Student: The target is a flavin reductase like protein from Enterobacteriaceae: MLWSLRKQSWYAQHFLEADAFAINVLSGHQHQVSDIFASAGSDKFHRVDHRVSGYKLPLIDGALAHLECKMWRQVDGGDHWIFIGEVVDSLHTEGEPLIFFNGRYATTAGLSIPA

The starting design is a 94-residue minibinder: GYRLYVFVALYPENGAAILVLITVLDGFLVIFVIEREGDTFDLVATVVSRKGQIAVVDATVPRRPGESDAEARDRAIREALRRIREIQERFRRQ

A model of the two together, with the target as the first chain:
Amino acid sequence: MLWSLRKQSWYAQHFLEADAFAINVLSGHQHQVSDIFASAGSDKFHRVDHRVSGYKLPLIDGALAHLECKMWRQVDGGDHWIFIGEVVDSLHTEGEPLIFFNGRYATTAGLSIPA
Amino acid sequence: GYRLYVFVALYPENGAAILVLITVLDGFLVIFVIEREGDTFDLVATVVSRKGQIAVVDATVPRRPGESDAEARDRAIREALRRIREIQERFRRQ
Repeated sequence: MLWSLRKQSWYAQHFLEADAFAINVLSGHQHQVSDIFASAGSDKFHRVDHRVSGYKLPLIDGALAHLECKMWRQVDGGDHWIFIGEVVDSLHTEGEPLIFFNGRYATTAGLSIPA
Repeated sequence: GYRLYVFVALYPENGAAILVLITVLDGFLVIFVIEREGDTFDLVATVVSRKGQIAVVDATVPRRPGESDAEARDRAIREALRRIREIQERFRRQ
């Protein structure tokens, strides 16, 4: 699992110190959860139902899937850090994923949910 | 258009959390990380070819008056897509 941050990002220091991370795939009914994590500020997890996994990673309740990754490499990409995680556990359930399309949320069933 | 699967990337033990959007564009994996700082949205895209070539681009947009956060995120994505198209063409030639 691979993703990048600007070196000046507030989050860069937090993930540089991390030994793991989780990817939570949101379900089609979780557009409000997406808005919480897209907002400014801290303490976002206090507003979201979640549990802690055996890897000490937060798993969002109701999510379609989660991928638990060990931090494998942190690569100096010049103006960016590149984070590479090894997927060590995964789980998914049946359901529709949350989609972001043309500034709006939707599901694979085609419903548009105003942002 | 394009369809973005909405993810939340987490988070070392200190509770940091960030919005991630993932898609496949013309056979390329594209991972967007979107941050908000005040009235600006910062977007970093990681582009991965089928051969495993990697490129990173970014875009920064201020939120406009009357614009929703989702609309500003979409505008940042569209700005990044211009650069992503150039990367896709470069990778196809290699």

How does it sit?

Tutor: Every structure and binding change here is computed, not measured in a lab. The binder's first strand forms backbone hydrogen bonds with target Ala22, Asn24, Leu26, Leu98 and Phe100. Its other strands meet the target's N-terminal region and Phe37, while its helix covers target Phe100. This design is our first template, the best so far, against which each variant is compared.

Student: Binder Thr60 hydrogen-bonds to target Arg6, and binder Ala70 touches target Phe100. Is the binder improved by T60I with A70K?

Tutor: It appears not; predicted binding holds steady. Ile60 loses the hydrogen bond, while Lys70 adds a salt bridge to target Asp35. These may offset each other.

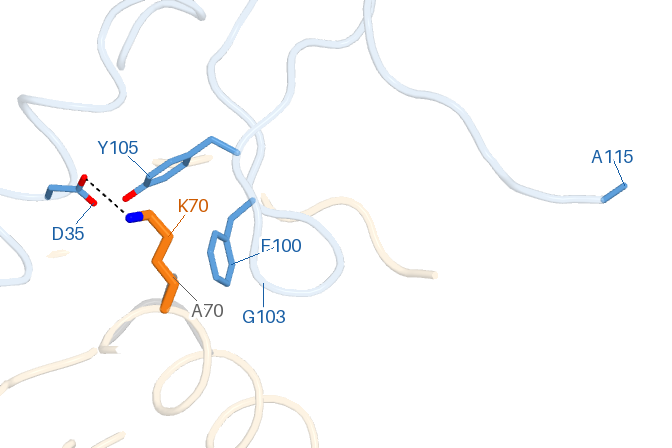
A70K near target Asp35, Phe100 and Tyr105, with the old side chain gray, the new one orange and target residues blue. Throughout, dashed lines are the polar contacts of just the one model drawn; a bond that most other predictions lack is treated as absent in the text.

Student: Binder Gly1 grazes target Phe101, and binder Ile18 lies against target Tyr11 and Phe15. Explain what G1M with I18M does.

Tutor: It leaves predicted binding about the same. Met1 stays peripheral, and Met18 reaches target Trp3 and Leu5 as well, without evident benefit.

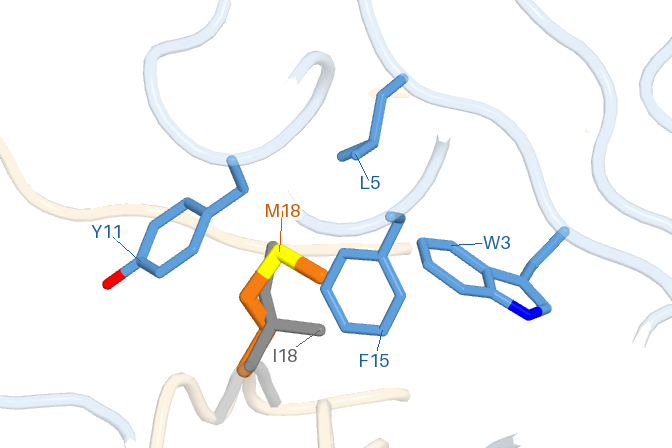
I18M among target Trp3, Leu5, Tyr11 and Phe15.

Student: Binder Tyr11 only brushes the target, while binder Ala17 meets target Phe37 and Phe45 and hydrogen-bonds through its backbone to target Tyr11. Is binding gained or reduced with Y11F and A17M?

Tutor: Neither, in the prediction. Phe11 settles against target Phe45, Pro58 and Ile60, and Met17 extends to target Lys44 and Val48. Binder Leu10 leaves Phe45, so packing may simply be redistributed.

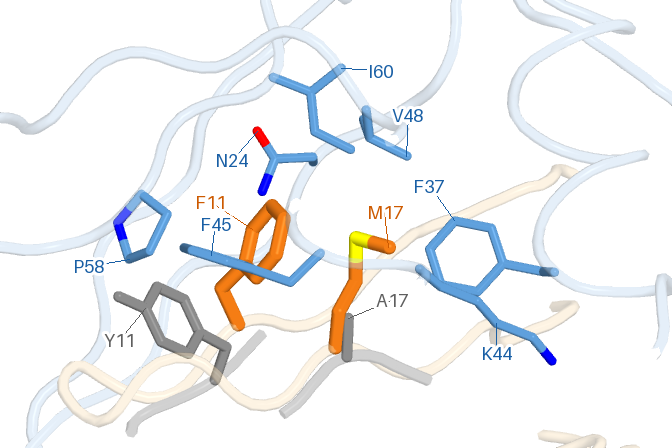
Y11F and A17M near target Phe37, Lys44, Phe45, Pro58 and Ile60.

Student: Binder Val33 rests on target Trp3 and Leu5, and binder Thr46 hydrogen-bonds to target Ser4. Do V33A and T46Y improve things?

Tutor: It appears not; predicted binding worsens sharply, with no reliable placement of the binder. Alanine may remove useful packing, or tyrosine may crowd Ser4; their effects can't be separated.

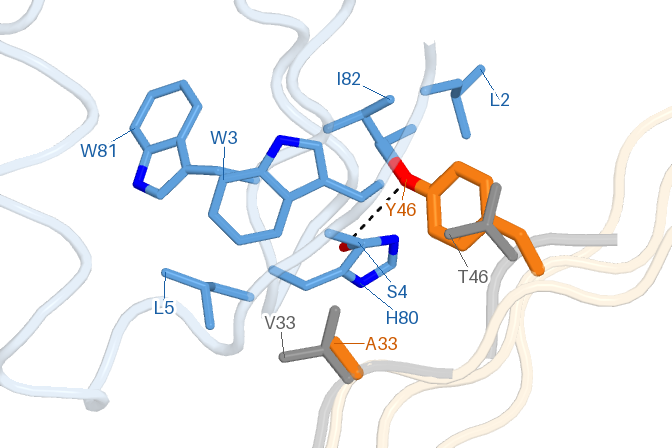
V33A and T46Y near target Trp3, Ser4 and Leu5.

Student: Binder Asp74 touches target Asn102 and hydrogen-bonds to the backbone of target Gly103. What does D74E do?

Tutor: It leaves modelled binding essentially unchanged. Glutamate bonds to the backbone of both residues, so either acid seems to serve.

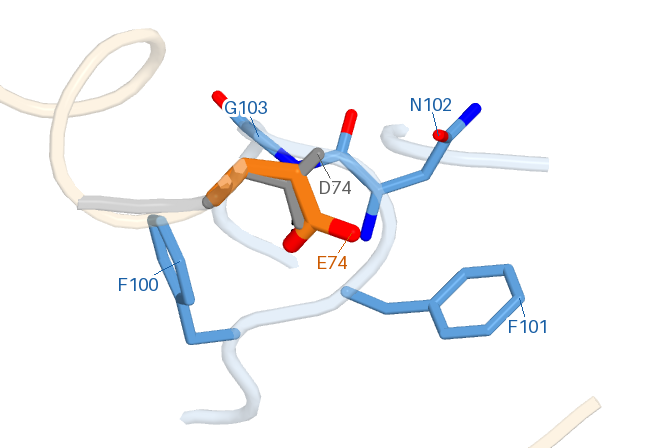
D74E beside target Asn102 and Gly103.

Student: Binder Glu13 sits near the like-charged target Asp19. Is binding gained or reduced with E13N?

Tutor: Neither is predicted. Asn13 removes that charge and makes a backbone hydrogen bond with target Ala20, suggesting the repulsion costs little.

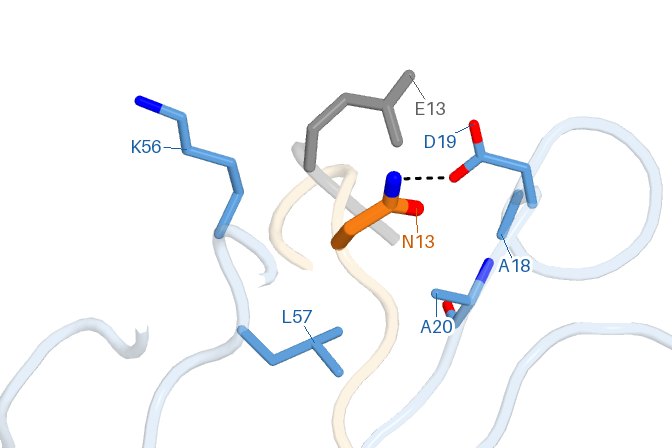
E13N near target Asp19, Ala20 and Leu57.

Student: Binder Val33 contacts target Trp3 and Leu5; binder Asp58 has a salt bridge to target Arg6 and a hydrogen bond to target His80. Is the binder improved by V33P with D58W?

Tutor: It appears not; predicted binding is far weaker. Pro33 keeps its contacts, but lacks the backbone NH used in strand pairing and may distort the sheet. Bulky Trp58 loses both polar interactions. Either could be responsible.

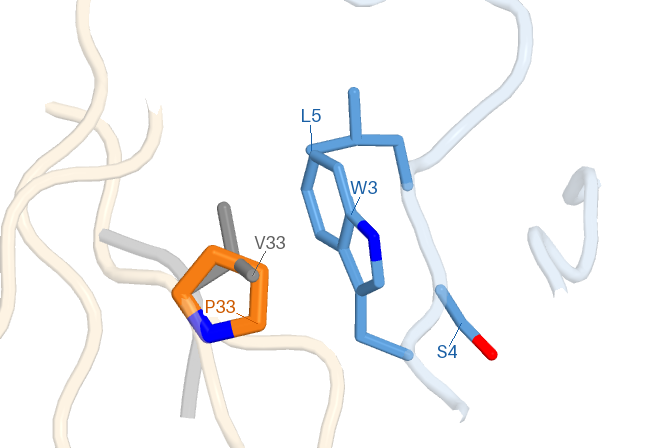
V33P beside target Trp3, Ser4 and Leu5.

Student: Binder Val6 pairs with the backbone of target Leu26 and Leu98, and binder Glu35 hydrogen-bonds to target Ser9. Explain what V6K with E35G does.

Tutor: It greatly impairs predicted binding. Lys6 finds target Ser34 and Tyr105 but loses the pairing with Leu98, and Gly35 makes no lasting contact. A charge in hydrophobic surroundings and a flexible glycine in a strand are both plausible causes.

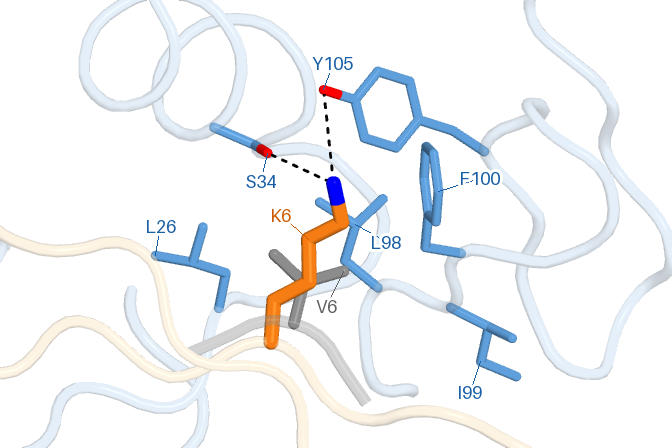
V6K among target Leu26, Ser34, Leu98, Phe100 and Tyr105.

Student: Binder Arg3 leans on target Ile99. Is binding gained or reduced with R3K?

Tutor: Neither; the prediction barely moves. Lysine keeps the charge and the contact.

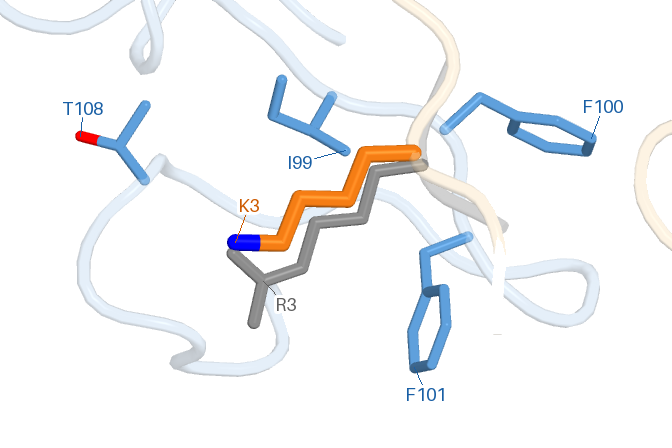
R3K beside target Ile99.

Student: Binder Leu10 pairs with target Ala22 and touches target Phe45 and Pro58, while binder Tyr11 skims target Phe15. Do L10V and Y11T improve the binder?

Tutor: It appears so; predicted binding strengthens, and this becomes the template. Val10 keeps those contacts and nestles against Ala22, while Thr11 meets target His14, Phe15 and Ala18. Smaller, beta-branched residues may seat the strand's end better, though neither change is isolated.

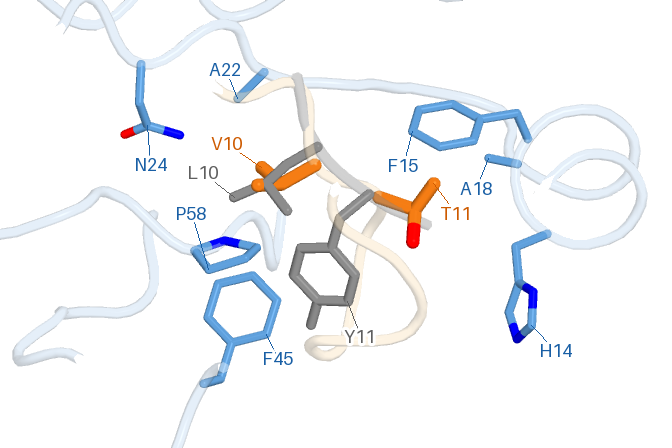
L10V and Y11T near target His14, Phe15, Ala18, Ala22 and Phe45.

Student: Binder Leu4 pairs with target Phe100, and binder Ala17 touches target Phe37 and Phe45. What do L4Y and A17L do?

Tutor: They impair predicted binding. Tyr4 keeps the old contacts and Leu17 adds target Lys44, but binder Thr11 loses target His14. The neighboring loop may be displaced, although methionine is tolerated at 17 in the earlier variant, so size alone is a doubtful explanation.

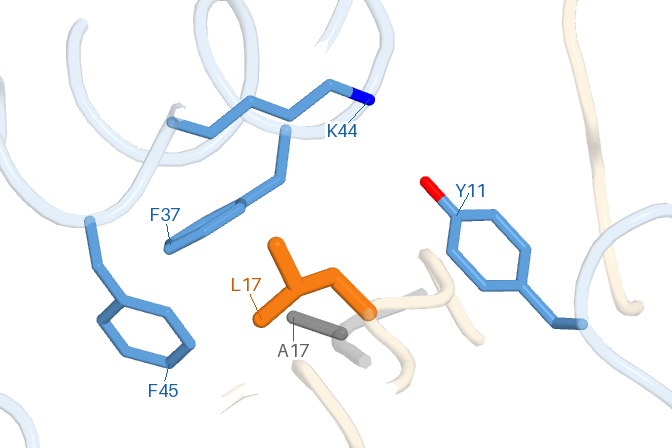
A17L beside target Phe37, Lys44 and Phe45.

Student: Binder Val8 pairs with target Asn24 and sits among target Leu26, Phe37 and Ile60. Is binding gained or reduced with V8Y?

Tutor: Reduced, by prediction. Tyr8 hydrogen-bonds to target Ser34 but loses Ile60, and binder Leu19 comes away from target Ser34 and Ala38. The ring is probably too large for this hydrophobic pocket.

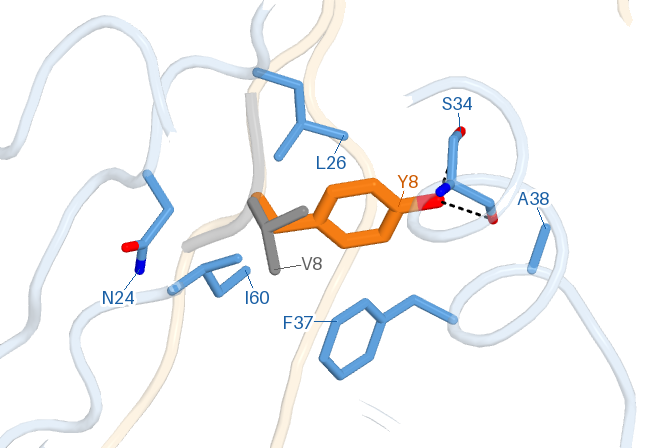
V8Y among target Leu26, Ser34, Phe37 and Ile60.

Student: Binder Val20, on the second strand, has no consistent target contact. Is the binder improved by V20L?

Tutor: It appears so; modelled binding rises, making this the template. Leu20 reaches target Trp3, though binder Ile31 and Val33 lose touch with it. The longer side chain probably covers that aromatic ring better.

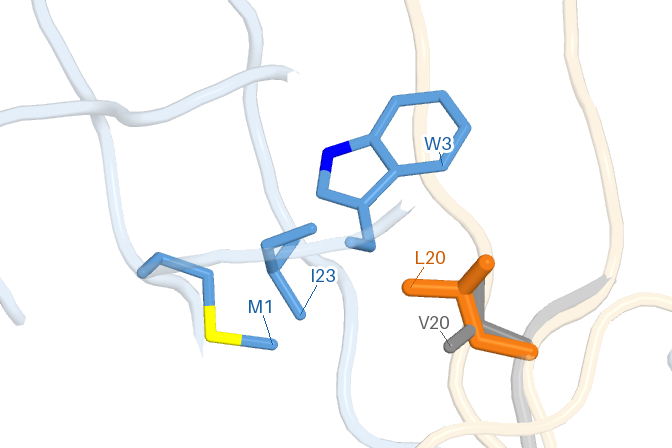
V20L near target Met1, Trp3 and Ile23.

Student: Binder Arg3 now touches target Ile99, Phe101 and Leu111. Explain what R3W does.

Tutor: It leaves predicted binding much as it is. Tryptophan adds target Thr108, but with lysine also tolerated earlier, this position seems permissive.

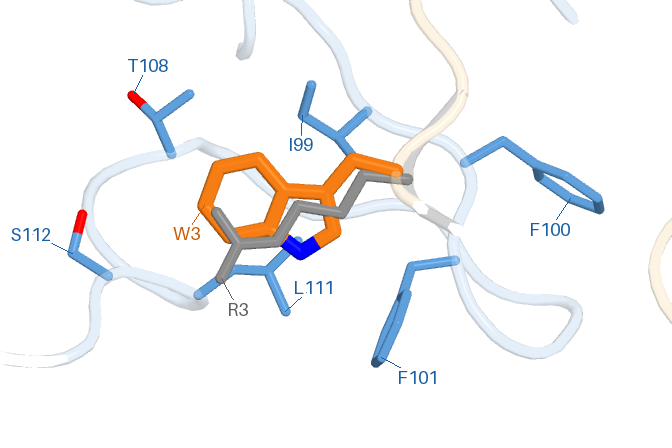
R3W near target Ile99, Phe101, Thr108 and Leu111.

Student: Binder Phe7 contacts target Met1, Ile23 and Val25, and binder Ala9 contacts target Trp3 and Phe15. Is binding gained or reduced with F7H and A9L?

Tutor: Gained, in the prediction, so both enter the template. His7 keeps Ile23 and Val25, Leu9 adds target Phe21, and binder Ile31 and Val33 regain Trp3. Leucine plausibly fills space among the aromatic rings, but histidine may contribute too.

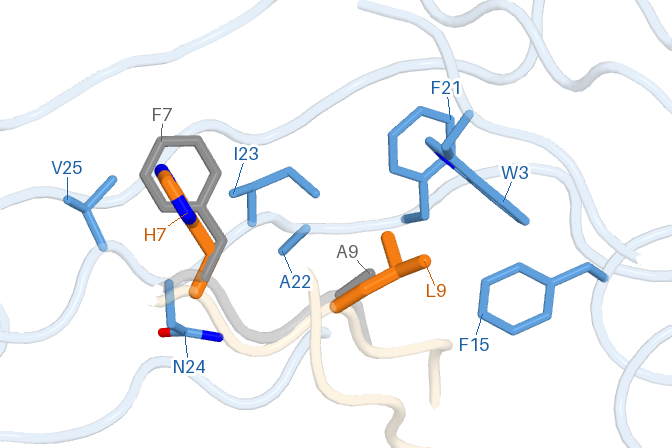
F7H and A9L near target Trp3, Phe15, Phe21, Ile23 and Val25.

Student: Binder Asp58 touches target Arg6 and hydrogen-bonds to target His80; binder Ala70 meets target Phe100. Do D58T and A70N improve things?

Tutor: It appears not; predicted binding stays level. Asn70 still meets Phe100, while Thr58 drops out of the interface, suggesting Asp58's contacts are dispensable here.

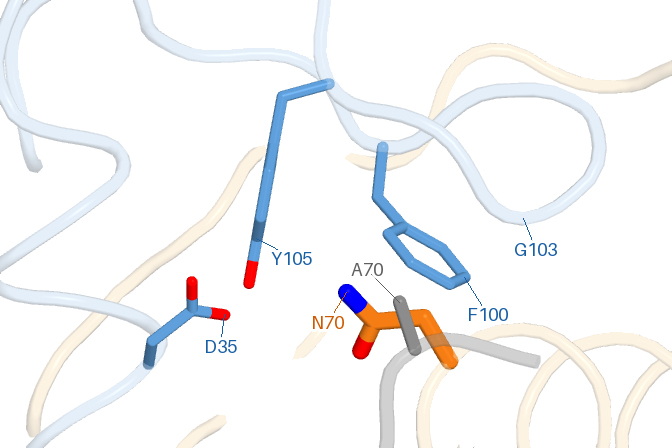
A70N near target Asp35, Phe100 and Tyr105.

Student: Binder Glu13 now makes a backbone hydrogen bond with target Lys56. What does E13P do?

Tutor: It severely impairs predicted binding. Pro13 touches target Leu57 but loses that bond, and farther off, binder Leu4 unpairs from target Phe100. Since asparagine is tolerated on the starting design, proline's rigid backbone and missing NH are likelier causes than the lost charge.

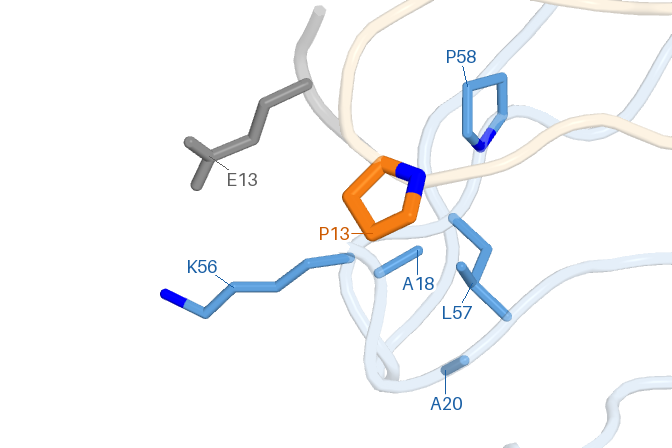
E13P near target Ala20, Lys56 and Leu57.

Student: Which design comes out best?

Tutor: The one carrying F7H, A9L, L10V, Y11T and V20L, predicted to bind far better than the start, with a confidently modelled interface.

Its sequence: GYRLYVHVLVTPENGAAILLLITVLDGFLVIFVIEREGDTFDLVATVVSRKGQIAVVDATVPRRPGESDAEARDRAIREALRRIREIQERFRRQ

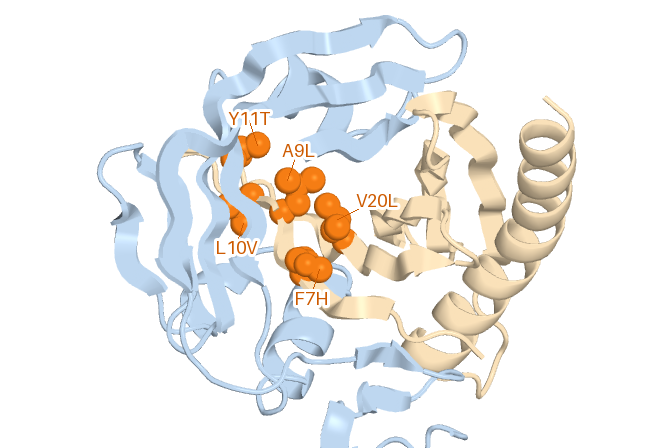
The final complex, with the target pale blue, the binder pale orange and side chains that differ from the start as orange spheres.

Student: So what does this target want from a binder?

Tutor: The predictions favor a strand that pairs with the target's backbone through binder positions 4, 6, 8 and 10, with leucine at 4 and compact valines at the others. They favor leucines at 9 and 20 against the aromatic patch around target Trp3, alongside histidine at 7 and threonine at 11, though only Leu20 is shown to help alone. The best design also retains Val33 on target Trp3, Glu35 and Thr46 bonded to target Ser9 and Ser4, and a helix over target Phe100.

Binder positions 3, 58, 70 and 74 tolerate some substitution, and extra contacts alone often bring nothing. Avoid tyrosine at 8 and proline at 13. Be wary too of lysine at 6, glycine or proline in the strands, shrinking Val33, and bulkier residues at 4, 17, 46 or 58, though that evidence comes only from paired changes.